# Nanobody edits at the surface of an actinomycete immunity protein

The target is immunity protein 7 of a polymorphic toxin system from Actinomycetes, possibly a single domain of it. The site combines a helical surface, a β-strand edge and neighbouring loops.

Target sequence: MGMYASIRGWLEIDFAQRADAERIIEQNRHELYSGGWAFPSRPFNWSLYLFYGGDIRRGELPWLREQVEQLAGMPPVDEDDDWPSGLFVVTAEDQDGARMWQVRQATVTELPAPGLSWLDE

Starting nanobody (VHH): QVQLQESGGGLVQPGGSLRLSCAASGFNFSFYAMSWVRQAPEKGLEWVSTIAGNGGGAYYKDSVKGRFTVSRDNAKNTLYLQMNSLKPEDAAQYYCARSLFSIDGEINEEELLRGQGTQVTVSS

Modelled complex:
Amino acid sequence: MGMYASIRGWLEIDFAQRADAERIIEQNRHELYSGGWAFPSRPFNWSLYLFYGGDIRRGELPWLREQVEQLAGMPPVDEDDDWPSGLFVVTAEDQDGARMWQVRQATVTELPAPGLSWLDE
Amino acid sequence: QVQLQESGGGLVQPGGSLRLSCAASGFNFSFYAMSWVRQAPEKGLEWVSTIAGNGGGAYYKDSVKGRFTVSRDNAKNTLYLQMNSLKPEDAAQYYCARSLFSIDGEINEEELLRGQGTQVTVSS
Repeated sequence: MGMYASIRGWLEIDFAQRADAERIIEQNRHELYSGGWAFPSRPFNWSLYLFYGGDIRRGELPWLREQVEQLAGMPPVDEDDDWPSGLFVVTAEDQDGARMWQVRQATVTELPAPGLSWLDE
Repeated sequence: QVQLQESGGGLVQPGGSLRLSCAASGFNFSFYAMSWVRQAPEKGLEWVSTIAGNGGGAYYKDSVKGRFTVSRDNAKNTLYLQMNSLKPEDAAQYYCARSLFSIDGEINEEELLRGQGTQVTVSS
């Protein structure tokens, strides 16, 4: 049995970006792990959330990170406010503590996630 | 195979201008934000500018705002950096990069997809 990582995360995007996000997810389709992406069935108010949740083989983390990078680079809808933003908490059995991927300004930044190692308990 | 090739560097005087180009192949160029990063001798990589996949937004390191303009032509798979009012502190090897991934607030040189770079020298 191979090593696994657990992903718990989301992106906030504009409703106008939904079609681009769906295209990115479809172009990177994985038979099992694409199933971790979810939009709310009845989104509301001003933001669309795109969630990811699942346990994936550790070797597939680059597959997910590349999708997050592509999603992070989606054009803003208007001049200065609608860059995708979000956070993905990444834990794994052989990882030194919990990590997170922060998405801001078209950049994915991996940072320590102190106090979140209990997510693997 | 992802390939990135920078060009357009050279020697200019302070206050001069240069335009860098980056030819990209081996991936769906329009799906990715593209960045310019630079490296001065004996220093780490420094982020300069990023532009969204379809060119719908760009942002810049504070010290280059108003002097540098990033642009892209998705029909030609090419990224550009127009550099005006160049200063000695802008002298560096300039790289284009697909997406920007950072670890603990620093660019991860080992995982950054970049080209070989082009040298910009600013001197009298």

All structures here are modelled, and every statement about binding is a prediction drawn from them, not a measurement. Numbering is sequential along each chain and follows no antibody scheme.

In the starting model, the binder's CDR1 meets target helix residues R23, I24, Q27 and Q70, while CDR2 lies against target loop residues G73, P75, W83 and Q105. CDR3 runs along the target strand from T107 to E110 and forms salt bridges with target R65, E66 and R99. Each round edits the best design so far, called the reference, and is compared with it.

## Round 1: A to F at position 52

Changing A to F at position 52 in CDR2 is predicted to destabilize the complex greatly. The alanine rests against target P75 and W83, whereas the variant cannot be placed reliably. A phenyl ring is probably too large for the space the methyl group fills.

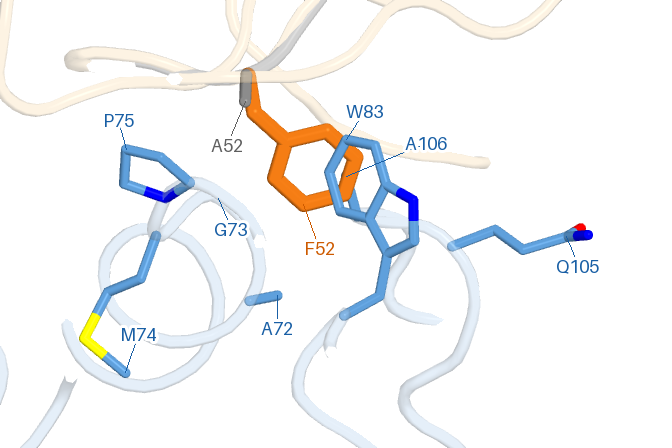
A to F at position 52, overlaid on the earlier pose, with the old side chain in gray, the new in orange and target residues, including P75 and W83, in blue. The close-ups each come from a single predicted structure, whose polar contacts are dashed; a bond that most other predictions lack is treated as absent in the text.

## Round 2: G to L at position 105

With G to L at position 105 in CDR3, the nanobody is predicted to bind much worse. The glycine only grazes target T109 and L111, and the leucine variant has no dependable pose. The loop may need glycine's small size or backbone freedom.

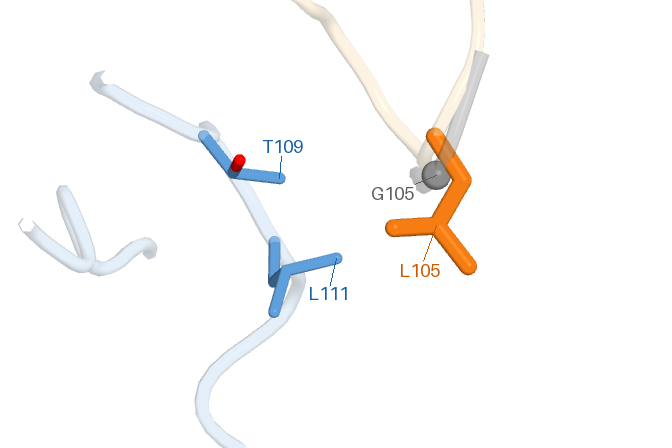
G to L at position 105, beside target T109 and L111.

## Round 3: L to F at position 100

The edit of L to F at position 100 in CDR3 gives a design predicted to bind worse. The leucine lies against target T107 and shares a backbone hydrogen bond with target V108. The variant's placement is uncertain, but a rigid ring may fit this strand less well.

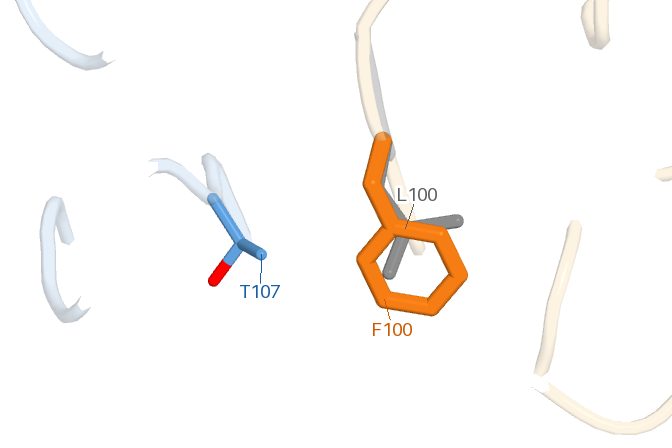
L to F at position 100, beside target T107.

## Round 4: L to G at position 100

A large destabilization is predicted for L to G at position 100, and no trustworthy pose emerges. Glycine could in principle still bond to target V108, but has no side chain to cover target T107. Together with round 3, this suggests a need for a medium-sized aliphatic group.

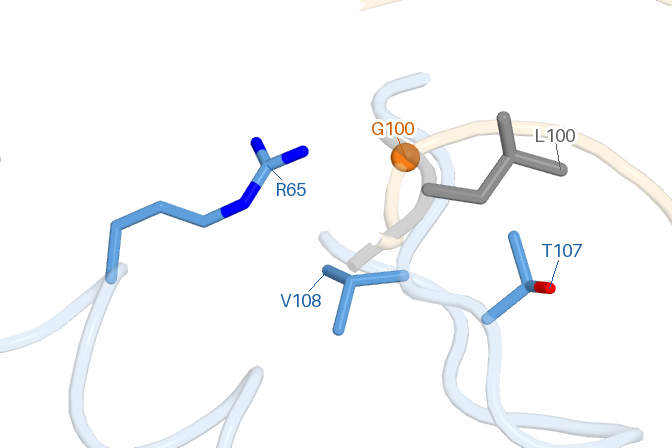
L to G at position 100, with target R65, T107 and V108.

## Round 5: A to I at position 52 and G to I at position 105

Combining A to I at position 52 with G to I at position 105 is predicted to make binding far worse. The original residues sit by target P75 and W83, and by target T109 and L111, respectively; the new contacts are unresolved. Crowding is plausible at either position, though their effects cannot be separated.

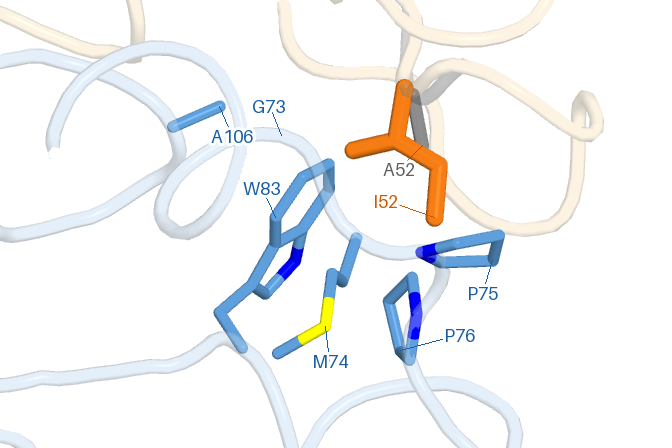
A to I at position 52, overlaid on the earlier pose, near target M74, P75 and W83.

## Round 6: S to L at position 102

Changing S to L at position 102 in CDR3 is predicted to stabilize the complex. Leucine keeps serine's backbone hydrogen bonds to target V108 and E110 and extends its packing from target T109 to T107 as well. The threonine methyl groups probably suit a nonpolar neighbour. This variant becomes the reference.

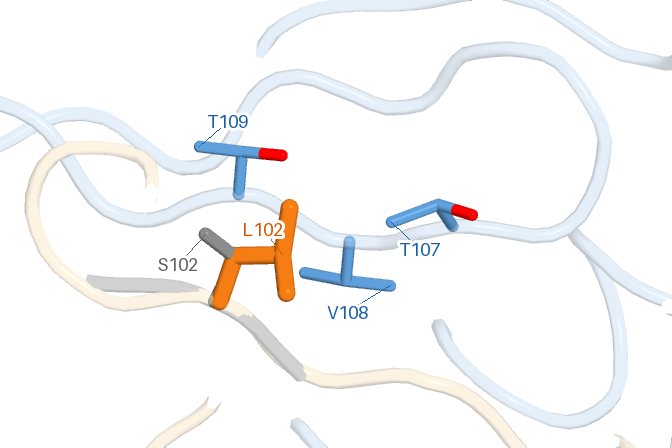
S to L at position 102, with target T107, V108 and T109.

## Round 7: D to P at position 104 and E to D at position 111

The CDR3 pair of D to P at position 104 and E to D at position 111 is predicted to destabilize the complex severely. In the reference, binder D104 forms a salt bridge with target R99 and a backbone hydrogen bond with target E110, while binder E111 pairs with target R65. The variant has no reliable placement. Proline lacks both the charge and a backbone NH, and aspartate has less reach than glutamate, so either edit could contribute.

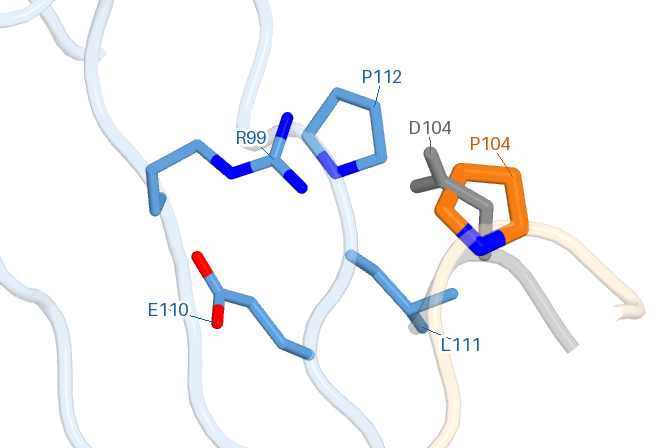
D to P at position 104, with target R99, E110, L111 and P112.

## Round 8: G to S at position 53

With G to S at position 53 in CDR2, the design is predicted to bind better. The backbone hydrogen bond to target G73 persists, and the serine hydroxyl adds a bond to that residue's backbone, which likely secures the loop. The edit is carried forward.

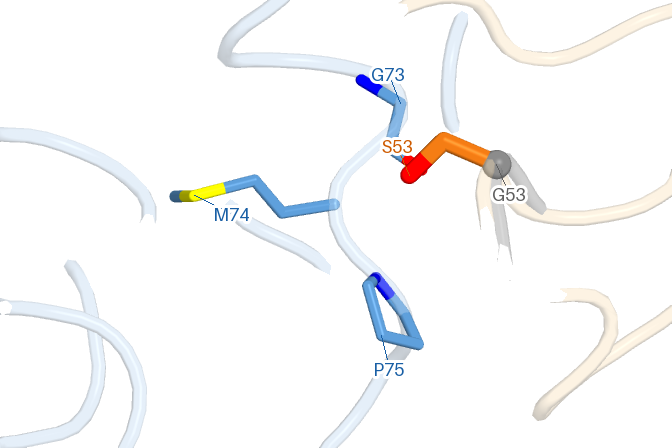
G to S at position 53, with target G73, M74 and P75.

## Round 9: A to V at position 52

Much worse binding is predicted for A to V at position 52. Valine still contacts target P75 and W83, but binder Y59 loses hydrogen bonds to target T107 and the backbone of target Q105. Even modest extra bulk may displace CDR2, in keeping with the phenylalanine and isoleucine variants.

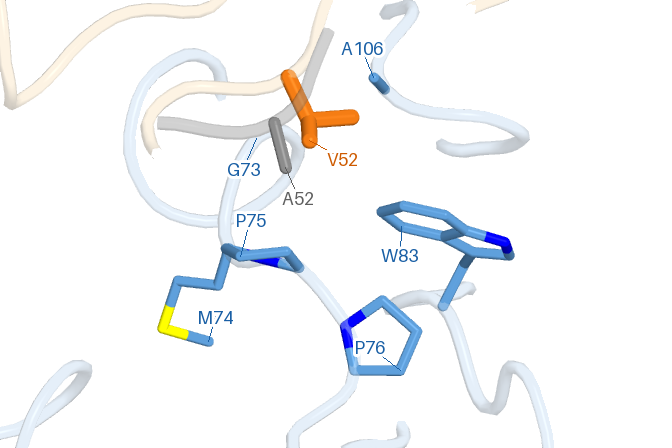
A to V at position 52, near target P75, W83 and A106.

## Round 10: L to S at position 102 and N to D at position 108

Together, L to S at position 102 and N to D at position 108 are predicted to destabilize the complex. Serine retains the backbone pairing but trades packing against target T109 for a hydrogen bond. Binder position 108, also in CDR3, has no persistent target contact in either form. Round 6 points to the loss of leucine as a cause, although the added charge may also matter.

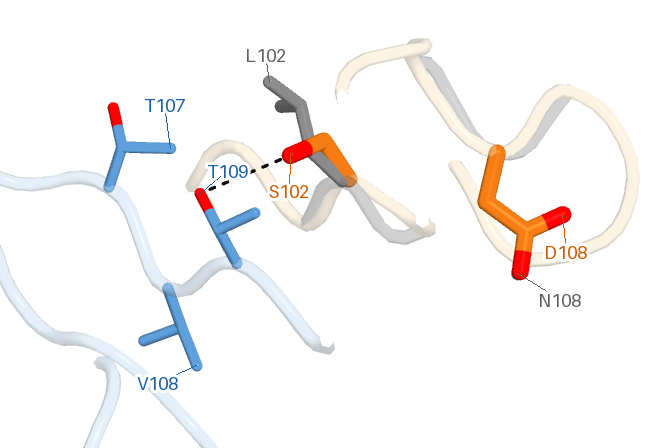
L to S at position 102 and N to D at position 108, with target T107, V108 and T109.

## Round 11: N to I at position 54 and G to M at position 57

A variant with N to I at position 54 and G to M at position 57, both in CDR2, is predicted to bind worse. Isoleucine largely gives up asparagine's contact with target P75. Methionine settles against target P76, where glycine only skims P76 and W83. The new contact apparently fails to offset the cost of one or both edits.

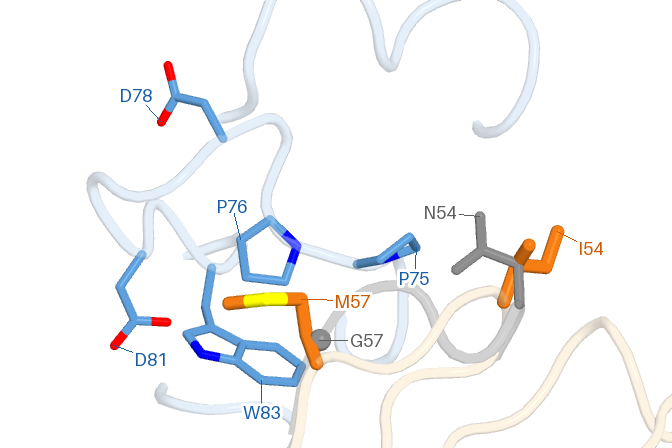
N to I at position 54 and G to M at position 57, near target P75, P76 and W83.

## Round 12: A to S at position 58

Changing A to S at position 58 in CDR2 leaves predicted binding about the same. Either residue only brushes target W83, so the hydroxyl seems to add little. The reference is retained.

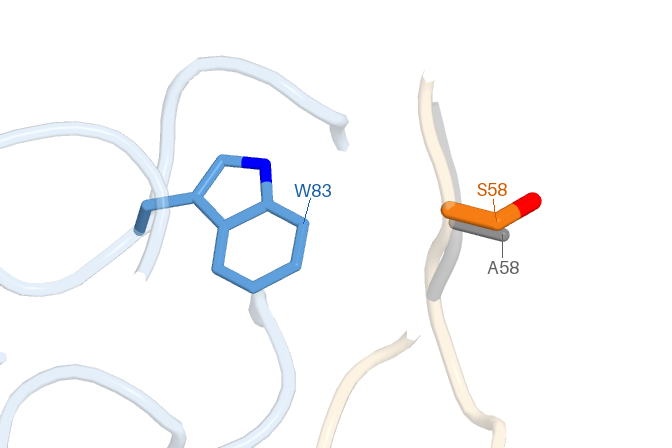
A to S at position 58, beside target W83.

## Round 13: G to K at position 56 and I to T at position 103

With G to K at position 56 in CDR2 and I to T at position 103 in CDR3, the nanobody is predicted to bind better. Before and after, the former position makes only glancing contact with target P75 and P76, and the latter with target R99 and E110. These contacts do not explain the gain, and neither edit can be credited alone. Both enter the reference.

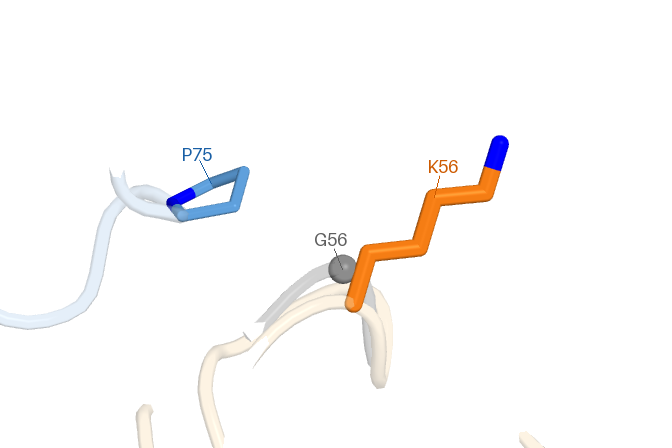
G to K at position 56, beside target P75.

## Round 14: Y to H at position 32

The CDR1 edit of Y to H at position 32 is predicted to destabilize the complex. Histidine still leans on target Q70 but lacks tyrosine's hydrogen bond to it, perhaps because its reach is shorter.

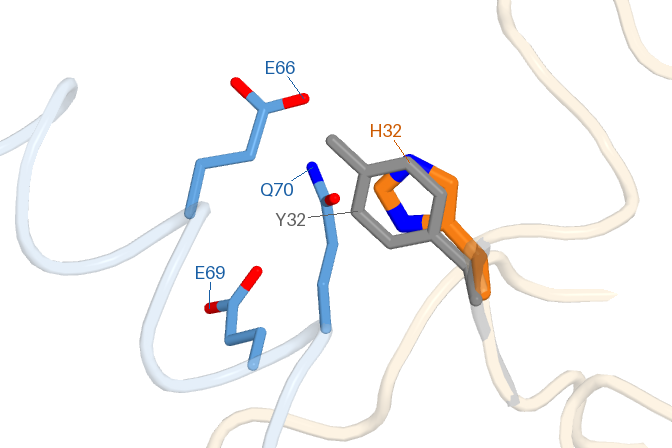
Y to H at position 32, with target E66, E69 and Q70.

## Round 15: K to I at position 56 and L to P at position 100

Pairing K to I at position 56 with L to P at position 100 yields a design predicted to bind far worse. Binder position 56 stays at the fringe of target P75 and P76. Proline loses leucine's packing against target T107 and its backbone bond to target V108, and binder F31 loses contact with target I24. Disrupted strand pairing is the likelier cause, although neither edit is tested alone.

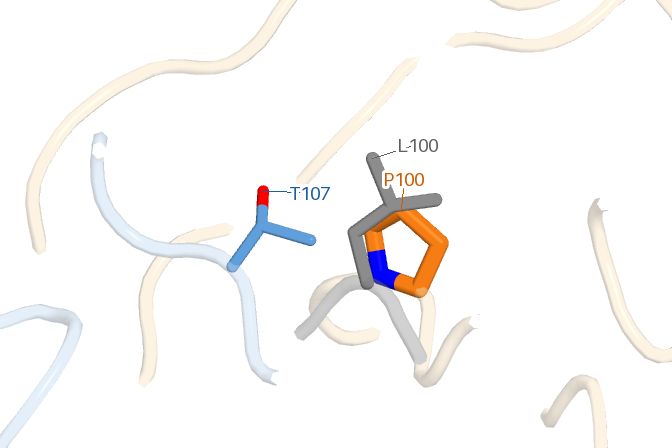
L to P at position 100, beside target T107.

## The resulting design

The best design comes from round 13 and is predicted to bind far better than the start, with a confidently modelled interface. It carries G to S at position 53, G to K at position 56, S to L at position 102 and I to T at position 103.

Final sequence: QVQLQESGGGLVQPGGSLRLSCAASGFNFSFYAMSWVRQAPEKGLEWVSTIASNGKGAYYKDSVKGRFTVSRDNAKNTLYLQMNSLKPEDAAQYYCARSLFLTDGEINEEELLRGQGTQVTVSS

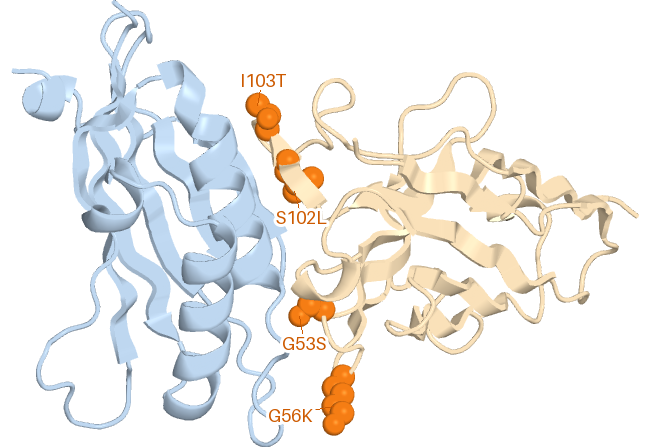
The final complex, with the target in pale blue, the binder in pale orange and side chains that differ from the start as orange spheres.

## What this target favors

The predictions favor a CDR3 whose backbone pairs with target V108 and E110 through binder positions 100, 102 and 104. Leucines at 100 and 102 cover the target's threonines, and binder F101 lies against target R65, V108 and E110. Binder R98, D104 and E111 supply charges complementary to target E66, R99 and R65, respectively.

In CDR2, the models favor a small alanine at 52 against target P75 and W83, and a serine at 53 that bonds to target G73. In CDR1, aromatic F31 covers the helical surface, and tyrosine at 32 provides a hydrogen bond to target Q70. At the rim, binder K56 and T103 are favored as a pair, for unclear reasons.

The predictions argue against added bulk at binder positions 52 and 105, phenylalanine or glycine at 100, and histidine at 32. Proline in the strand-pairing segment also looks best avoided, though it appears only alongside other edits.